# Shaping a nanobody against a HigA family antidote protein

The target is an addiction module antidote protein of the HigA family from Coriobacteriia, or possibly one domain of it. Its site is a largely helical surface, with nonpolar side chains interspersed among polar and charged ones.

Target sequence: MGISQYRLAKAIHKPQSAISDIVHGRRAITTEMAWLLSQALGTTPQFWLNLETTYQLKTFDTTAMPQVVAL

Starting nanobody: QVQLQESGGGLVQAGGSLRLSCAASGSTSSINGEGWYRQAPGKEREFVAGIYFSDITHYADSVKGRFTISRDNDTVYLQMNSLKPEDTAVYYCAAGYYFLSGVFADDVYWGQGTQVTVSS

Predicted complex (target, then binder):
Amino acid sequence: MGISQYRLAKAIHKPQSAISDIVHGRRAITTEMAWLLSQALGTTPQFWLNLETTYQLKTFDTTAMPQVVAL
Amino acid sequence: QVQLQESGGGLVQAGGSLRLSCAASGSTSSINGEGWYRQAPGKEREFVAGIYFSDITHYADSVKGRFTISRDNDTVYLQMNSLKPEDTAVYYCAAGYYFLSGVFADDVYWGQGTQVTVSS
Repeated sequence: MGISQYRLAKAIHKPQSAISDIVHGRRAITTEMAWLLSQALGTTPQFWLNLETTYQLKTFDTTAMPQVVAL
Repeated sequence: QVQLQESGGGLVQAGGSLRLSCAASGSTSSINGEGWYRQAPGKEREFVAGIYFSDITHYADSVKGRFTISRDNDTVYLQMNSLKPEDTAVYYCAAGYYFLSGVFADDVYWGQGTQVTVSS
């Protein structure tokens, strides 16, 4: 049995909705949240920030960006 | 609505190797993380390894250096080397967003499990 979102939210003093939103991609993992998750789950904060950065880069829509000419 | 099917379990002598596979099917577009858990008789299910976005990995301390998780399209593999009798368990594949490390049993899809038995 893994830990529930409820237990995790309680352990890090956050609403369960914050955890659910992160899990479903509606909310970014902030530095504060990355630290809290690292303490609760025995990871580094960098692990969580790396996941978030990778997610943001993989989902970033460049079609609206201006054309940029390399220097 | 994701189905996970494990394969590759079996009986192996201590020091040996096995490779587990987990094939995902169904509505997989929302799945960004996949991983492996295991449950030995009389123990709680514990995290083994996770892979997120095809290349970000995390391992339980007890398997670090011996097990390697990888992904090829919709199939996730667990290469288990230097197996010990303590690795004997039913291994379950799990899939979800990127919180697979034992965090979200209620938002994770589970396979049926595959038995790994390591004899001494």

Numbering runs sequentially along each chain, without an antibody scheme. The nanobody initially meets the site through its CDR2 and CDR3 loops. Every mutation is in the binder, and each mutant is built on and compared with the baseline, the best design so far. All structures and binding effects here are computed and would need experiments to confirm them.

## The middle of CDR3

The binder with Phe99→Leu is a predicted hit comparable to the baseline. In the starting model, this CDR3 phenylalanine rests against target Ile22, Val23, Ile29, Leu37 and Trp48. Leucine keeps the nonpolar character without the ring, which suggests the ring is dispensable, although the mutant cannot be placed reliably on the target. Phe99 stays.

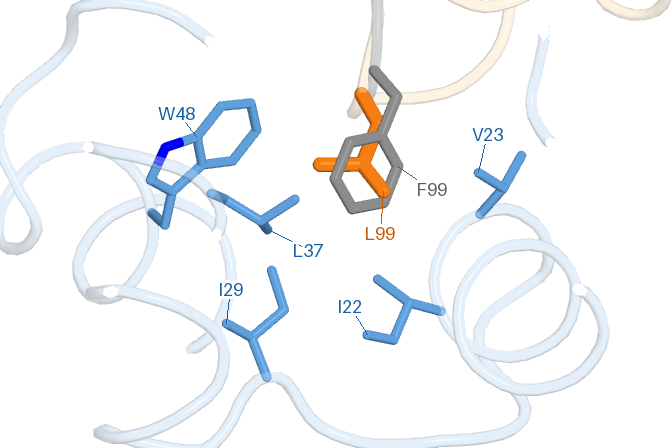
Phe99→Leu, with the old side chain in gray, the new one in orange, and target Ile22, Val23, Ile29, Leu37 and Trp48 in blue. Dashes in these pictures mark polar contacts in a single prediction; the text follows the consensus of the predictions, so the two can differ.

The Phe99→Val variant looks, in prediction, like neither a better nor a worse binder than the baseline. Valine is smaller still, and its placement is again uncertain. The packing modelled for the original ring apparently matters less than its extent implies, and the baseline is unchanged.

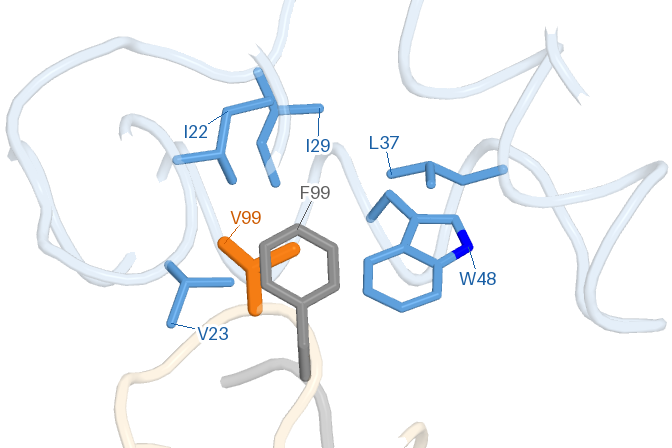
Phe99→Val laid onto the earlier pose, with target Ile22, Val23, Ile29, Leu37 and Trp48.

Here is what Gly102→Leu does to this binder: it raises predicted affinity. Neither residue at this CDR3 position touches the target consistently. Elsewhere, binder Leu100 gains packing against target Trp48 and binder Asp106 gains a hydrogen bond to target Gln5, while binder Ile56 loses contact with target Thr54. Replacing a flexible glycine may favor a loop shape that presents its neighbors better. This mutant becomes the baseline.

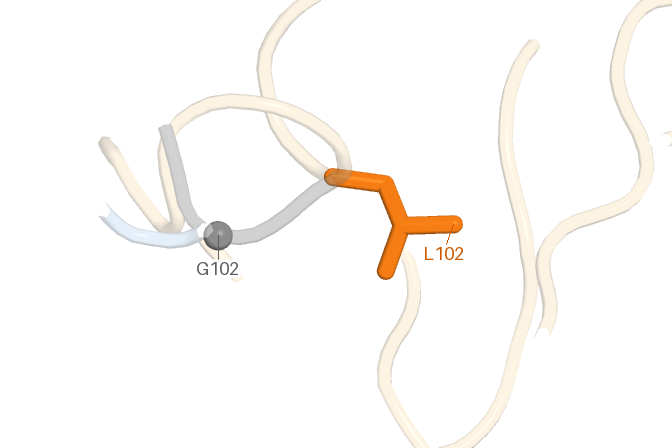
Gly102→Leu, with the old binder laid onto the new pose and no target residue near enough to draw.

## CDR2 and CDR3 around target Trp48 and Leu51

Tyr52→Lys + Leu100→Ile, when placed in the baseline, shifts predicted binding very unfavorably. Tyr52 in CDR2 lies against target Phe47 and Leu51, and Leu100 in CDR3 against target Ile22, Val23 and Trp48. Lysine brings a charge to a nonpolar patch, and isoleucine moves the side-chain branch next to the backbone. Either could hurt, but the mutant has no dependable bound model and the effects cannot be separated. The pair is dropped.

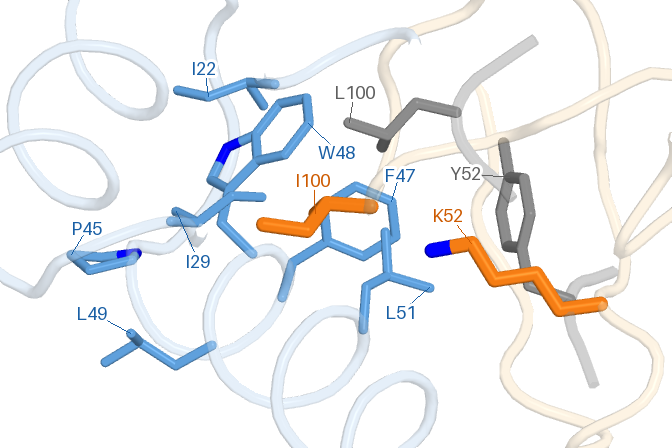
Tyr52→Lys + Leu100→Ile laid onto the earlier pose, near target Ile22, Ile29, Phe47, Trp48 and Leu51.

Predicted binding with Tyr52→Gly worsens sharply. Glycine removes the ring that covers target Phe47 and Leu51, and no convincing complex emerges. Lost nonpolar packing is a likely cause, perhaps compounded by a looser CDR2 backbone. Tyr52 is retained.

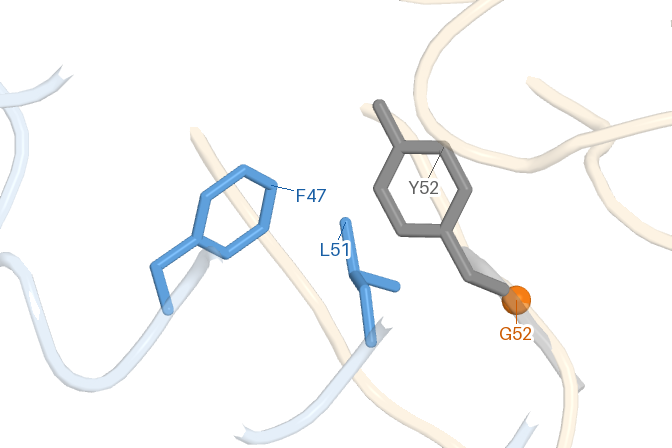
Tyr52→Gly laid onto the earlier pose, beside target Phe47 and Leu51.

Thr57→Ile yields a binder expected to grip the target about as firmly as the baseline. This CDR2 threonine only grazes target Phe47, and isoleucine makes no lasting contact, so the extra nonpolar surface seems to find no partner. Binder Phe104 picks up contact with target Trp48 without evident benefit. The mutation is not kept.

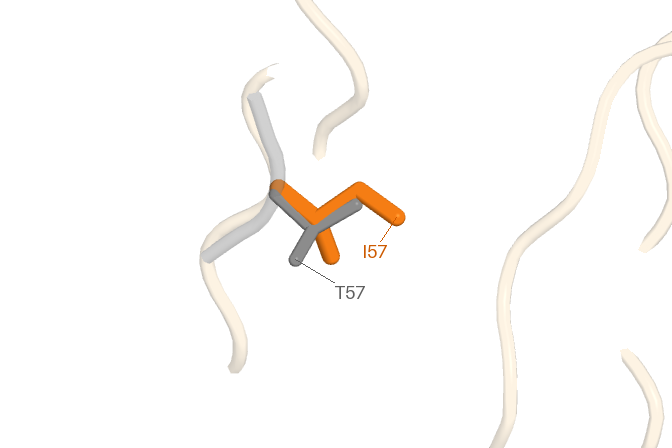
Thr57→Ile, with no target residue close enough to appear.

The binder with Phe99→Pro is computed to be a hit on a par with the baseline. In the current baseline, Phe99 sits against target Leu51 and Tyr55, a different spot from its starting one. Proline keeps only Tyr55, while binder Leu100 gains packing against target Ile29. That gain may offset the loss, and the tolerance agrees with the leucine and valine results. Phe99 again stays.

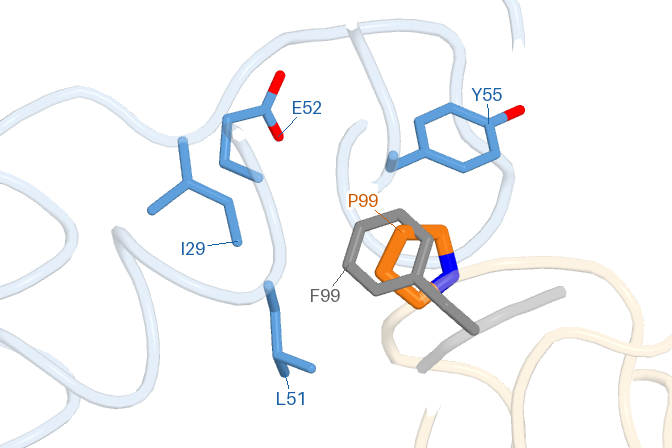
Phe99→Pro with target Ile29, Leu51, Glu52 and Tyr55.

The Leu100→Arg variant looks like a worse binder than the baseline in the calculations. Arginine still lies against target Ile22 and Val23, and adds a hydrogen bond to the Ile22 backbone and a salt bridge to target Glu52. However, leucine's contact with target Trp48 disappears. Binder Asn32 also loses its hydrogen bond to target Lys58, and binder Tyr98 its packing against target His24. The new polar interactions probably fail to repay these losses and the cost of stripping water from a charged group. Leu100 remains.

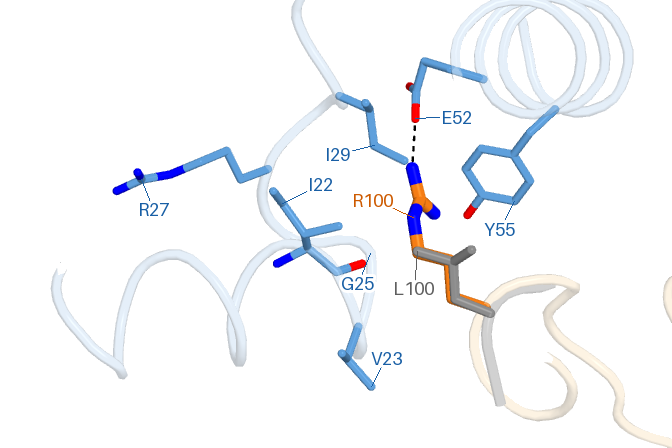
Leu100→Arg among target Ile22, Val23, Arg27, Ile29, Glu52 and Tyr55.

As for what Tyr52→Ala does to this binder, it lowers predicted affinity. The bound arrangement is unresolved, but a methyl group is unlikely to cover target Phe47 and Leu51 as tyrosine does. The penalty is milder than with glycine, possibly because alanine restrains the backbone more. The baseline stands.

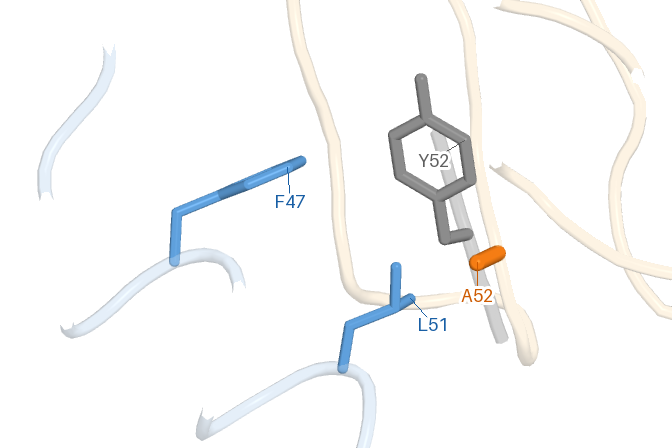
Tyr52→Ala beside target Phe47 and Leu51.

## Polar positions in the loops

Ser54→Asn, when placed in the baseline, favorably shifts predicted binding to the target. Neither serine nor asparagine at this CDR2 position holds a steady contact with the target, so the contacts do not explain the gain. Asparagine often suits tight turns, but an effect on loop shape is only conjecture. The new baseline carries Asn54 along with Leu102.

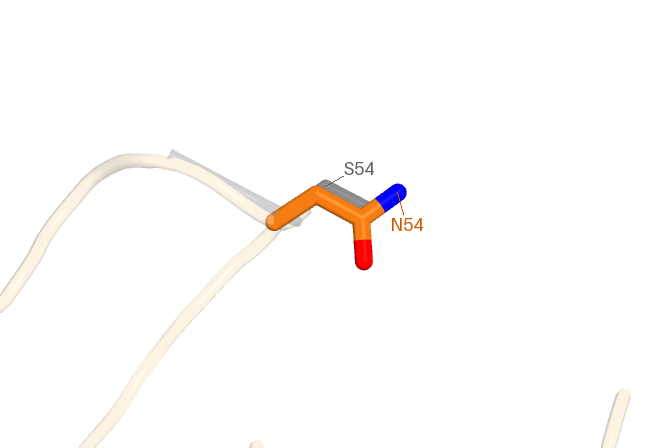
Ser54→Asn, with no target residue within drawing range.

Predicted binding with Asp106→Glu holds. Both the original aspartate and the longer glutamate at this CDR3 position hydrogen-bond to target Gln5. The interaction seems to accommodate either reach of the carboxylate, and Asp106 stays.

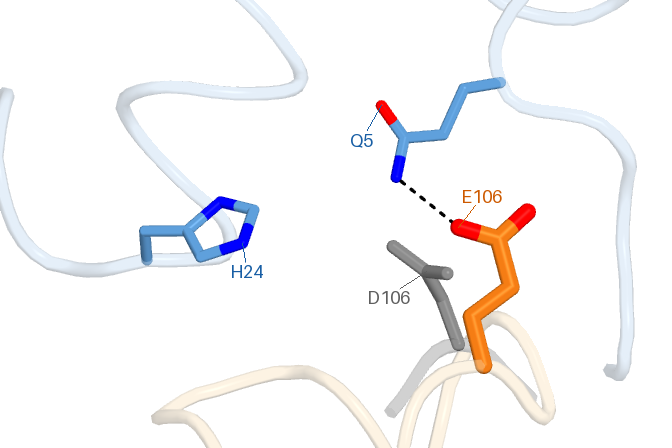
Asp106→Glu with target Gln5 and His24.

## Aromatic and aliphatic side chains of CDR2 and CDR3

Phe53→Ile + Val103→Ser yields a binder predicted to grip the target far less firmly than the baseline. Phe53 in CDR2 spreads along a target helix, over Leu51, Thr54, Tyr55 and Lys58. Val103 in CDR3 touches target Met1 and Trp48 and shares a backbone hydrogen bond with target Gly2. Both mutations reduce nonpolar surface, a plausible cause, but there is no trustworthy mutant structure and neither can be blamed individually. Both are discarded.

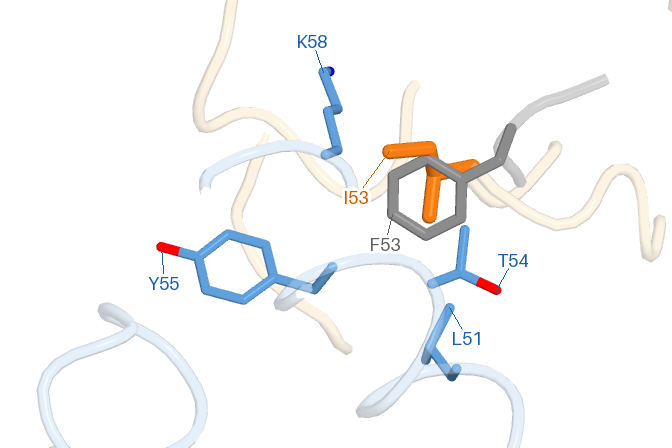
Phe53→Ile with target Leu51, Thr54, Tyr55 and Lys58.

The binder with Tyr98→Phe is a much weaker predicted hit than the baseline. This CDR3 tyrosine leans on target His24, and the mutation removes only its hydroxyl, yet the mutant finds no reliable placement. The baseline contact does not account for so large an effect. The hydroxyl may help organize the loop or suit a partly solvated position. Tyr98 is kept.

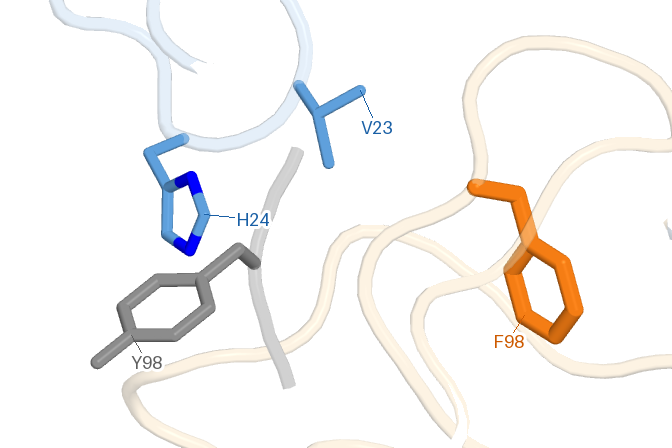
Tyr98→Phe laid onto the earlier pose, with target Val23 and His24.

The Leu100→Ile + Phe104→Leu variant looks, by computation, like a far worse binder than the baseline. In CDR3, Leu100 contacts target Val23 and Trp48 and bonds backbone to backbone with Val23, while Phe104 nestles among target Gln5, Leu8, Ile19 and Val23. Both replacements are nonpolar, so shape and size probably matter here. The mutant's contacts are uncertain, and this pair alone cannot show which change does the harm. Neither is carried forward.

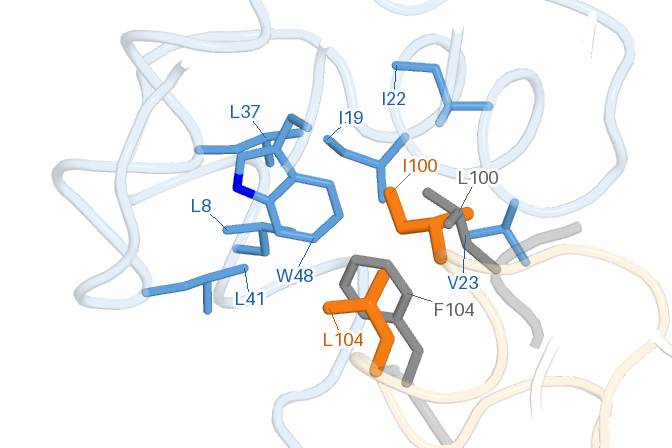
Leu100→Ile + Phe104→Leu among target Leu8, Ile19, Ile22, Val23, Leu37, Leu41 and Trp48.

Here is the effect of Tyr98→Asn on this binder: it greatly lowers predicted affinity. Asparagine is polar but lacks the ring that meets target His24, and the modelling settles on no clear complex. Together with the phenylalanine result, this suggests that the position needs both the ring and the hydroxyl of tyrosine. The baseline is unchanged.

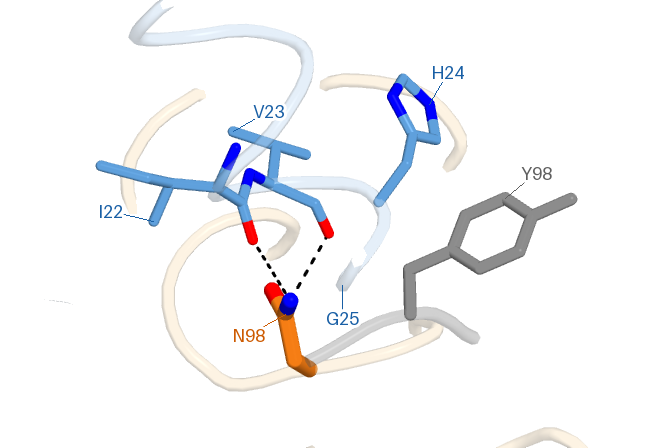
Tyr98→Asn with target Ile22, Val23, His24 and Gly25.

Phe104→Leu, when placed alone in the baseline, shifts modelled binding steeply downward. Where leucine would sit is unclear, but it probably cannot fill the space among target Gln5, Leu8, Ile19 and Val23 as a broad, flat ring does. This mutation could by itself account for the loss when paired with Leu100→Ile, whose own effect remains unknown. Phe104 stays.

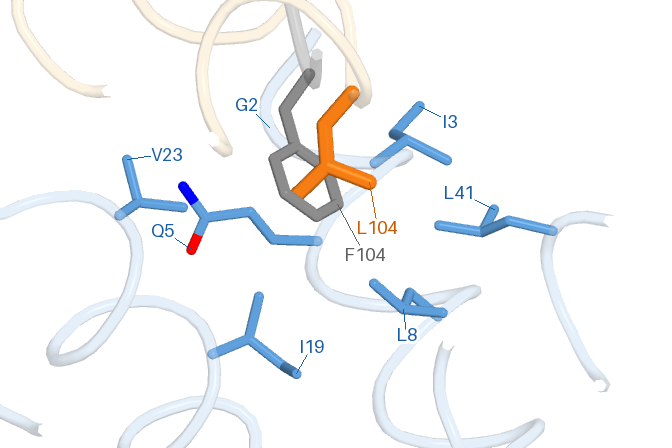
Phe104→Leu among target Ile3, Gln5, Leu8, Ile19, Val23 and Leu41.

Predicted binding with Val103→Leu + Ala105→Gly improves greatly. In CDR3, Leu103 keeps valine's contact with target Trp48, trades target Met1 for target Phe47, and makes its backbone hydrogen bond to target Ile3 instead of Gly2. Gly105, like alanine, merely brushes target Gly2. Backbone hydrogen bonds appear between binder Ile31 and target Lys58, and between binder Arg45 and target Met1. Meanwhile, the binder's own Phe47 and His58 leave target Met1, and binder Tyr52 leaves target Phe47.

The longer leucine may fit the target's aromatic patch better while glycine lets the loop adjust, but the credit belongs to the pair. Both mutations are kept.

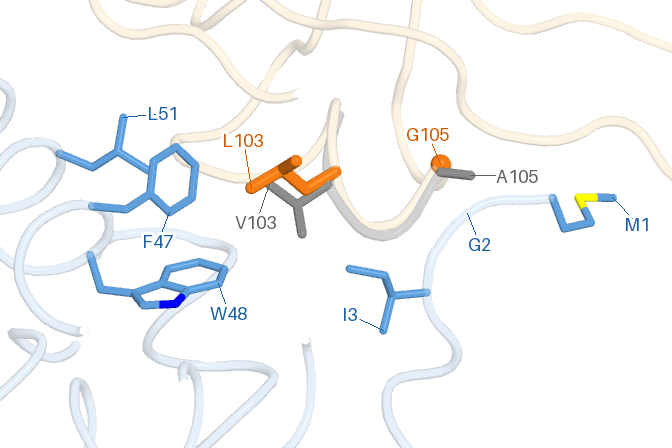
Val103→Leu + Ala105→Gly with target Met1, Gly2, Ile3, Phe47, Trp48 and Leu51.

## The whole interface

The best design overall carries Ser54→Asn + Gly102→Leu + Val103→Leu + Ala105→Gly. It is predicted to bind far better than the starting nanobody, and its interface is modelled with confidence.

Final nanobody: QVQLQESGGGLVQAGGSLRLSCAASGSTSSINGEGWYRQAPGKEREFVAGIYFNDITHYADSVKGRFTISRDNDTVYLQMNSLKPEDTAVYYCAAGYYFLSLLFGDDVYWGQGTQVTVSS

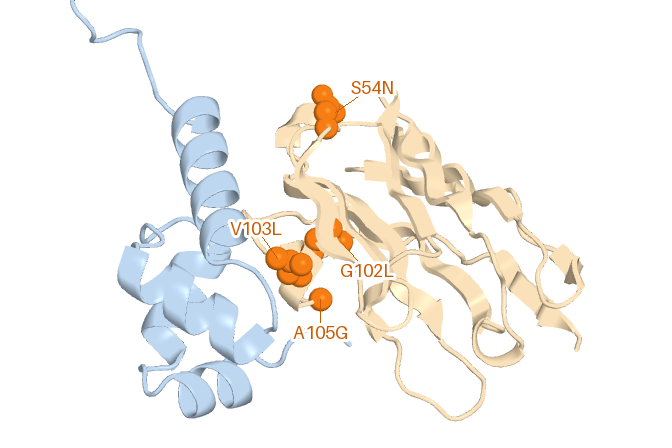
The final complex, with the target in pale blue, the binder in pale orange and side chains that differ from the start as orange spheres.

The predictions favor a binder that covers this target's nonpolar surface with closely fitting side chains. In CDR3, that means phenylalanine at 104 against target Ile3, Gln5, Leu8, Ile19 and Val23, leucine at 100 against target Val23 and Trp48, and tyrosine at 98 against target His24. Leucine at 103, accompanied by glycine at 105, covers target Phe47 and Trp48. In CDR2, they favor tyrosine at 52 over target Leu51. Binder Phe53 and Ile56 extend that packing along the helix, although neither is tested alone.

Backbone hydrogen bonds to target Met1, Ile3 and Val23, and bonds from CDR1 to target Lys58, complete the modelled interface. Binder Leu102 and Asn54 are favored despite having no steady target contact, while binder positions 57, 99 and 106 tolerate the replacements tried. The predictions argue against shrinking binder Tyr52 or Phe104, removing the ring or hydroxyl of Tyr98, or trading the nonpolar fit of Leu100 for arginine, even when that offers a salt bridge.